The target is a DUF4649 domain-containing protein from Lactobacillales.

Target sequence: MLKITYIGGGIEKGVRKVAEYDNSAQFVANQQLEVPDFEDYLKIVEVTDDGKKIDLSESTMHGLYNYLINK

Starting nanobody, numbered sequentially along the chain: QVQLVESGGGVVQPGRSLRLSCAASGFTFNVYYMGWYRQAPGKQRELVARILIDSGVTNYADSVKGRFTISRDNSKNTMYLQMNSLKPEDTAVYYCAADIEDESGTRRIHWGQGTQVTVSS

In silico complex, binder last:
Amino acid sequence: MLKITYIGGGIEKGVRKVAEYDNSAQFVANQQLEVPDFEDYLKIVEVTDDGKKIDLSESTMHGLYNYLINK
Amino acid sequence: QVQLVESGGGVVQPGRSLRLSCAASGFTFNVYYMGWYRQAPGKQRELVARILIDSGVTNYADSVKGRFTISRDNSKNTMYLQMNSLKPEDTAVYYCAADIEDESGTRRIHWGQGTQVTVSS
């Protein structure tokens, strides 16, 4: 399970939010859609994959996507 | 509790049509999209079609564009997938999906049980 704790955008600016995916492949696939699940600039507070913390070089949705496609 | 129930699957010959239905219930939530995914044996689950709830914008996999149409009946909380010109490569289990944010602020995809579609001569 991929679990993403992030900061919301728009009217939810500054709000801590959580998104969960069955696996990281589902997140990657959904970010490749014409309208992705998340905007690239959204800040990530913490991300775990099967309970293991991922250290991102860029702590954003864009940074997570790039990490996952290159692992 | 969110419940998604698919129906309309079956065995059909190539070139025929099927219509899938998804009855949705238990919504006390923010829904980002509803859609259809499919999984063929030995493959990963892939998006077929979805509709964004706020805008009504639809997305289709390239392999189904022009053949499949997603629609929603707001009055009945039901989503449909019209599948025309079916091909053997469309054979898969088809899942209804809804991307939902619950009251705690957790966003997750909810899945139905799946309905088998088999296209075979």

Every structure and effect described here is a prediction, and none comes from a measurement.

The first trial makes the mutation R108F in the binder's CDR3, where the arginine lies against target E20 and forms a salt bridge with it. Predicted binding is greatly reduced, so the starting design remains the template, the design on which the next mutation is made. The variant cannot be placed reliably on the target. Phenylalanine offers bulk but no charge, which suggests that the pairing with E20 matters.

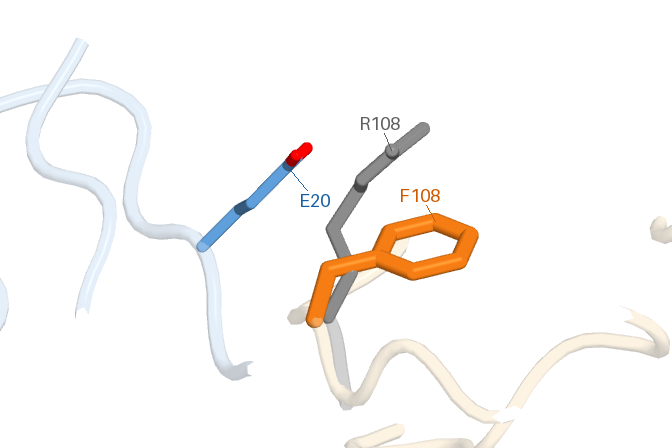
R108F beside target E20, with the old side chain in gray, the new one in orange and the target in blue. Throughout, dashed lines are the polar contacts of just the one model drawn; only those that persist from model to model count as bonds in the text.

Trial 2 combines N59Y in CDR2 with D99N in CDR3. N59 only grazes target E34 and V35, while D99 sits close to the like charge of target D37. The variant ranks better and becomes the template. Y59 rests against target L33, and N99 makes no lasting contact. Binder Y33 gains packing and a hydrogen bond with D37, while binder W111 loses its hydrogen bond to target D22. Added hydrophobic contact and relief of charge repulsion are both plausible causes, and the trial does not separate them.

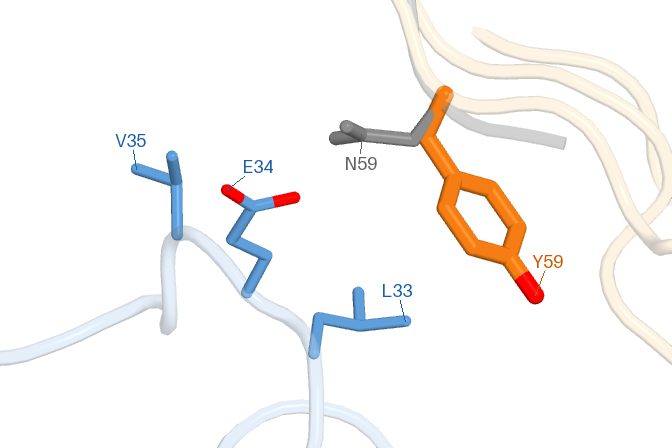
N59Y with target L33, E34 and V35.

Trial 3 changes two CDR1 neighbors through Y32D and Y33F. Y32 brushes target E12 and K17, whereas Y33 hydrogen-bonds to target N30 and D37 and packs against the latter. The modelled interaction gets much weaker. D32 has no steady partner, F33 only skims N30 and D37, and binder R107 loses its hydrogen bond to the D37 backbone. Removing the hydroxyl at position 33 is a likely cost, although an acid placed near E12 could also contribute.

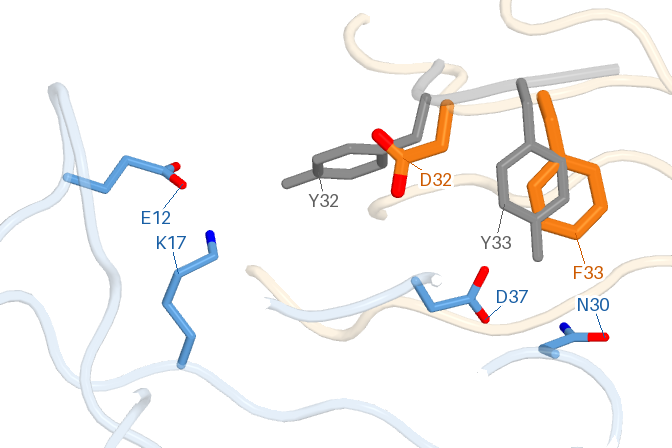
Y32D and Y33F with target E12, K17, N30 and D37.

Trial 4 tests R107L in CDR3. The backbone of R107 hydrogen-bonds to the backbone of target V18 and E20, along a strand. The residue also contacts target A19 and F38 and bonds to the backbone of D37. The predicted effect is strongly negative, and no dependable binding pose emerges. Leucine could in principle make the same backbone pairing, so the loss probably reflects the missing reach and polar tip of arginine.

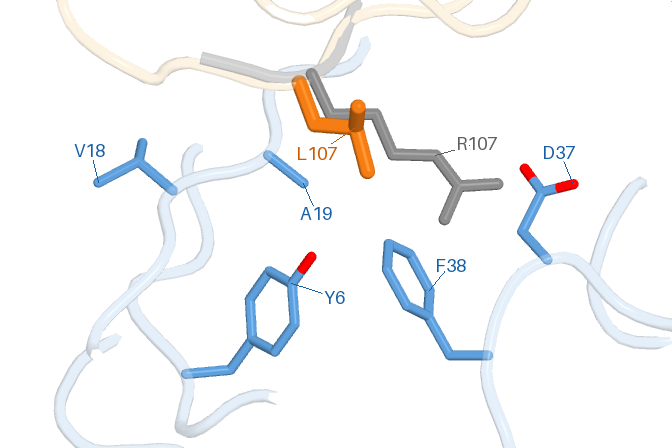
R107L among target Y6, V18, A19, D37 and F38.

In trial 5, R107M replaces the same arginine, which spans the target from the V18 strand to D37 and F38. This variant ranks far worse than the template, and its position on the target is uncertain. Methionine is long and flexible but lacks the charged, hydrogen-donating guanidinium group. Length alone therefore seems insufficient here.

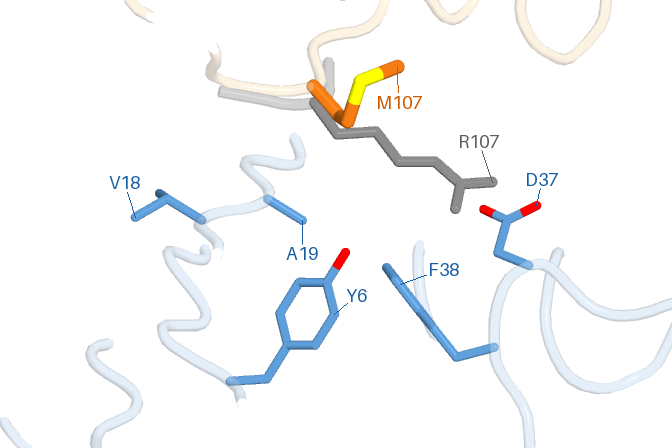
R107M among target Y6, V18, A19, D37 and F38.

Trial 6 pairs R108N with I109M. In the template, R108 forms the salt bridge to target E20, and I109 lies against target Y21 and Q26. The pair is expected to reduce affinity sharply. With no trustworthy pose, new contacts cannot be assigned. Loss of the positive charge would fit the result for R108F, but exchanging branched isoleucine for flexible methionine may add to the cost.

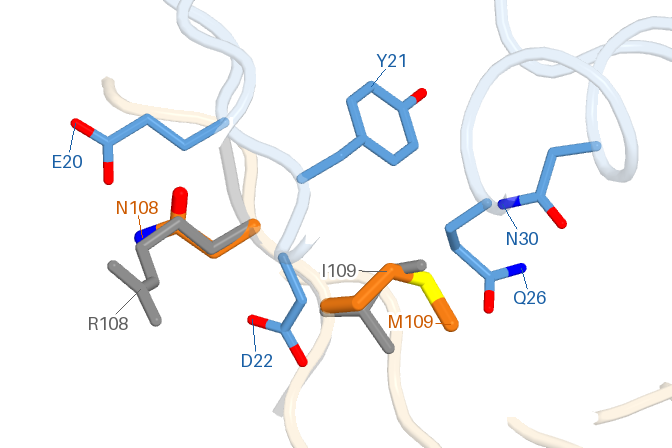
R108N and I109M with target E20, Y21, D22, Q26 and N30.

Trial 7 makes L52F in CDR2, where leucine touches target V35, together with I109T, at the contact with target Y21 and Q26. Predicted binding is reduced. F52 still meets V35, but T109 makes only glancing contact with target E20 and Q26. A salt bridge from binder R107 to D37 and a hydrogen bond from binder W111 to D22 return without making up the difference. The smaller, more polar threonine may cover its patch poorly, though an effect of F52 cannot be excluded.

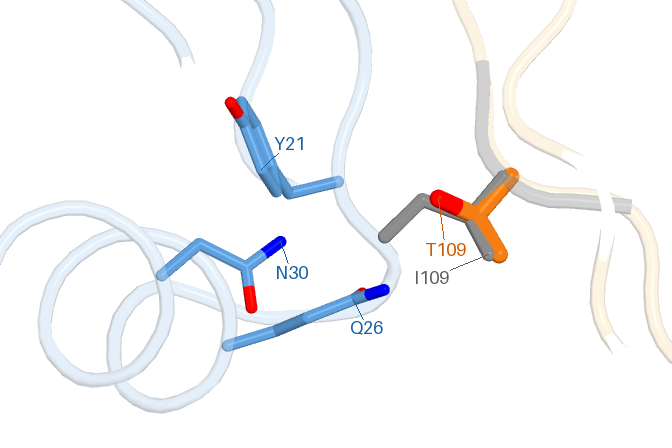
I109T with target Y21, Q26 and N30.

Trial 8 introduces Y32H alone, replacing a tyrosine that lightly touches target E12 and K17. The modelled interaction gets weaker. H32 holds no steady contact and the rest of the interface is unchanged, so the contacts do little to explain the result.

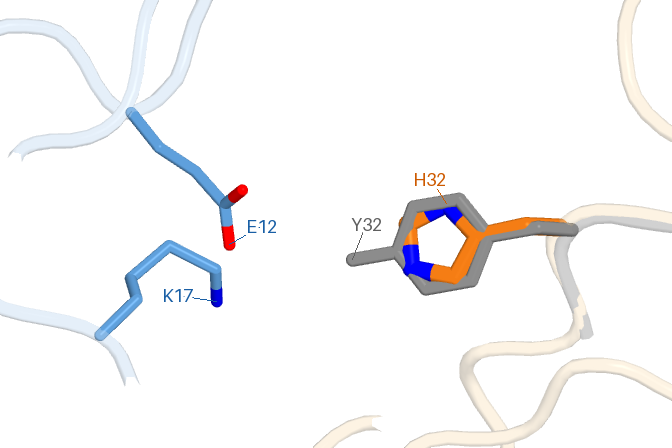
Y32H with target E12 and K17.

In trial 9, R108E and I109T alter the binder residues that meet target E20 and the Y21 and Q26 patch, respectively. The variant ranks far worse. E108 now sets a negative charge beside E20, and T109 only grazes that glutamate. Turning an attraction into a repulsion is probably costly, and the loss of isoleucine packing may compound it.

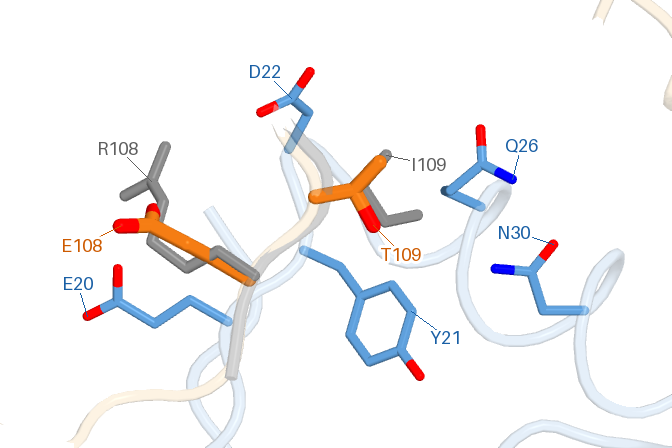
R108E and I109T with target E20, Y21, D22, Q26 and N30.

Trial 10 makes Y33H, at the tyrosine that hydrogen-bonds to target N30 and D37. A large reduction in affinity is expected. H33 makes neither bond and merely brushes target V35, while binder R107 loses its bond to the D37 backbone. Binder N99 picks up hydrogen bonds to target Y21 and D37, and binder R50 meets target L33, but these do not compensate. Histidine is aromatic and polar, yet it is probably too short to stand in for the tyrosine hydroxyl.

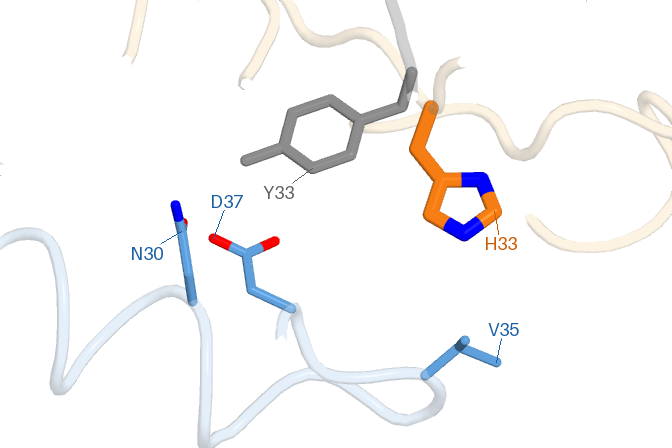
Y33H with target N30, V35 and D37.

Trial 11 tests Y33N at the same link to target N30 and D37. The predicted effect is large and negative, and the binder has no well-defined placement. Asparagine can form hydrogen bonds but has neither the ring nor the reach of tyrosine. Together with the histidine and phenylalanine variants, this suggests that the site needs a polar group held at the end of a long, rigid side chain.

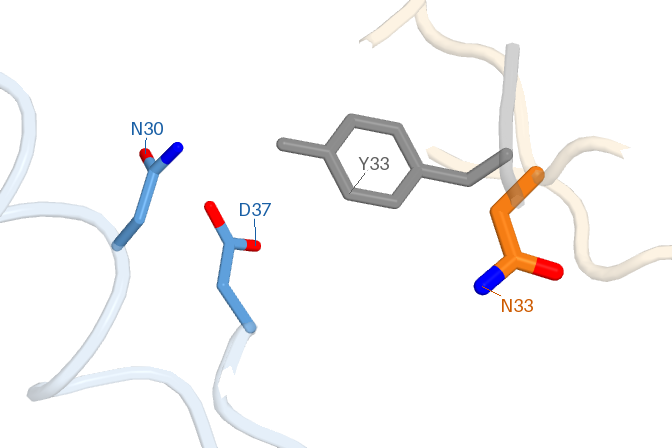
Y33N, laid onto the template's pose, with target N30 and D37.

Trial 12 joins Y33N and R107M. Both original residues bond to target D37, with Y33 also reaching target N30 and R107 pairing with the V18 strand. Predicted binding is greatly reduced, and no reliable complex is obtained. Each mutation is already damaging alone, and neither rescues the other.

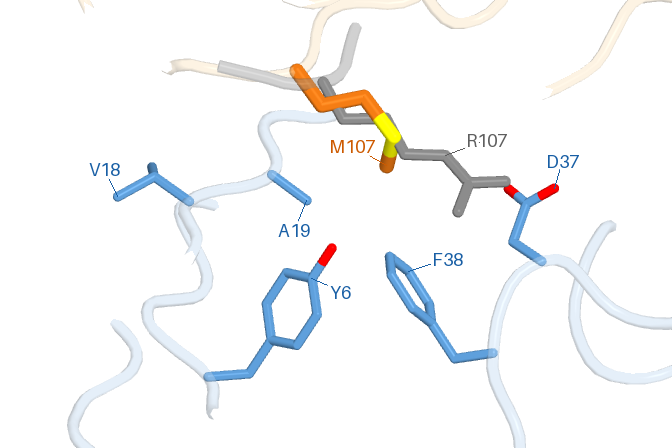
R107M in the double mutant, with target Y6, V18, A19, D37 and F38.

Trial 13 makes R107Y, where arginine lies against target A19 and F38 and bonds to the backbone of V18, E20 and D37. The modelled interaction gets far weaker, leaving the pose unresolved. A ring might seem a good neighbor for F38, but tyrosine is rigid and neutral. Since leucine and methionine also fare badly, the site appears to favor arginine's combination of reach, charge and hydrogen bonding.

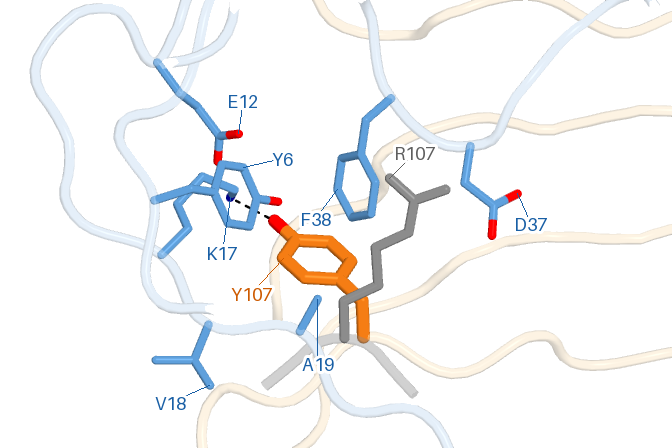
R107Y with target Y6, E12, K17, V18, A19, D37 and F38.

Trial 14 combines R50L and I109N. R50, in CDR2, bonds to the backbone of target V35 and forms a salt bridge with D37, while I109 covers target Y21 and Q26. The design ranks far worse. L50 settles against target L33, which binder L47 no longer contacts, and N109 scarcely reaches E20 and Q26. Binder Y33 also loses its hold on D37. Salt bridges appear from binder R45 to target D22 and from binder R107 to D37, but the losses seem to outweigh them. Either mutation, or both, could be responsible.

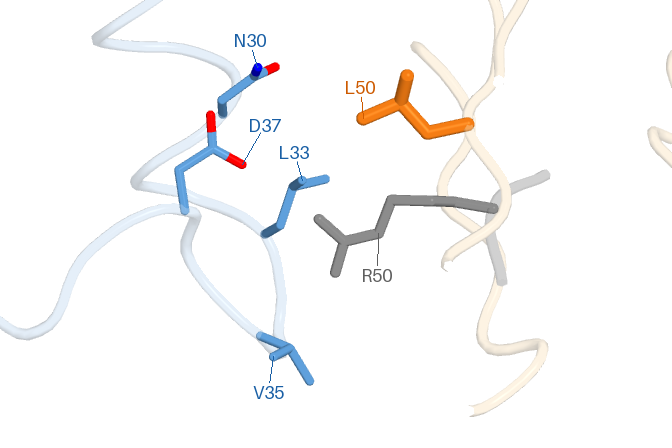
R50L with target N30, L33, V35 and D37.

Trial 15 makes N30R in the binder's CDR1, at an asparagine with no persistent target contact. Predicted binding is improved, and the mutation joins N59Y and D99N in the template. R30 forms a salt bridge with target E12, and binder T58 comes against target V35. The long, positive side chain probably helps by reaching an acidic loop residue that asparagine leaves unused.

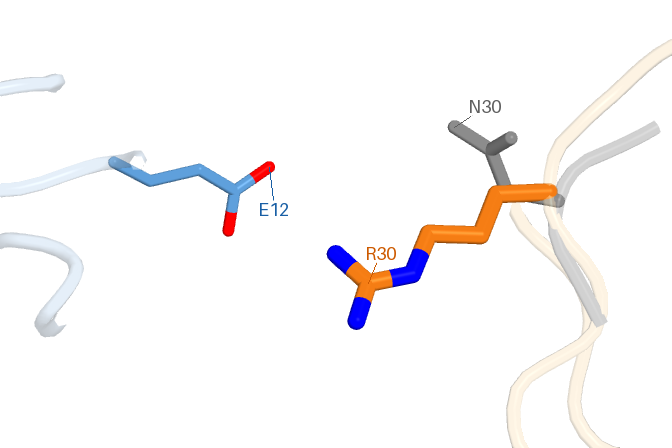
Binder mutation N30R with target E12.

Trial 16 pairs S55T in CDR2 with G105L in CDR3. S55 has no steady contact, and G105 only skims target V18. The predicted effect is positive, and both mutations are kept. T55 still lacks a partner, whereas L105 lies against target K17 and makes a backbone hydrogen bond with V18. Binder Y32 and Y37 gain hydrogen bonds to target K17 and Q26, respectively. Binder L52 takes over from T58 against V35, and R107 loses its contact with A19. Longer pairing with the target strand is the likeliest explanation, although G105L is not tested alone.

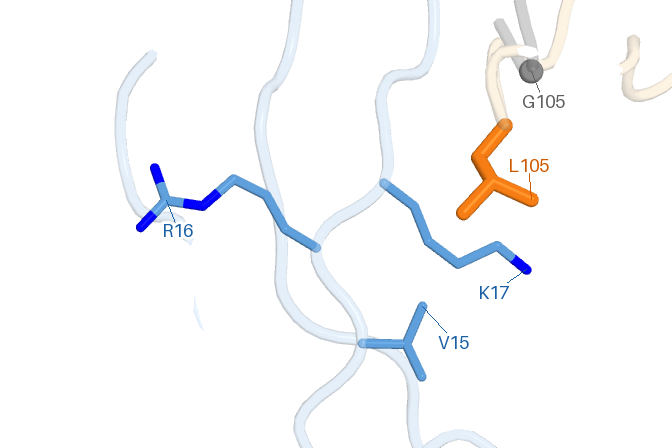
G105L with target V15, R16 and K17.

This variant is the best overall. It carries N30R, S55T, N59Y, D99N and G105L, ranks far better than the starting design, and has a confidently predicted interface.

Final sequence: QVQLVESGGGVVQPGRSLRLSCAASGFTFRVYYMGWYRQAPGKQRELVARILIDTGVTYYADSVKGRFTISRDNSKNTMYLQMNSLKPEDTAVYYCAANIEDESLTRRIHWGQGTQVTVSS

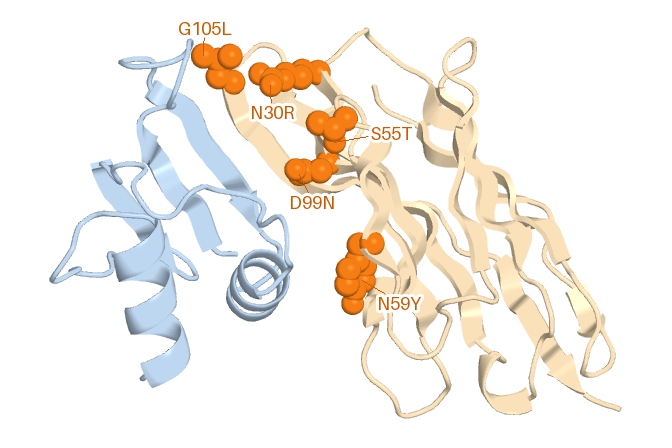
The final complex, with the target in pale blue, the binder in pale orange and the side chains that differ from the start as orange spheres.

The predictions favor a binder whose CDR3 pairs backbone to backbone with the target strand at V18 and E20. Along this stretch they prefer arginine at binder position 107 to reach D37 and F38, and arginine at 108 to pair with E20. Hydrophobic side chains appear to suit the flanks, with L105 against target K17 and I109 against target Q26, though neither position is changed in isolation.

Around target N30 and D37, the favored arrangement has tyrosine at binder position 33 bonding to both, with binder R50 holding the backbone of V35. Binder L47, Y59 and L52 cover the hydrophobic target residues L33 and V35, and a neutral residue at 99 may help by sparing D37 a like charge. In CDR1, tyrosine is preferred to histidine at 32 and arginine to asparagine at 30. The role of R30 is less certain, because in the final model it lies near the like charge of target K17 and no longer bridges to E12.

The predictions argue most firmly against replacing binder Y33, R107 or R108, even with residues of similar size. With less certainty, they also discourage acids facing target E20 or D37, small polar residues at binder position 109, and the loss of arginine at 50.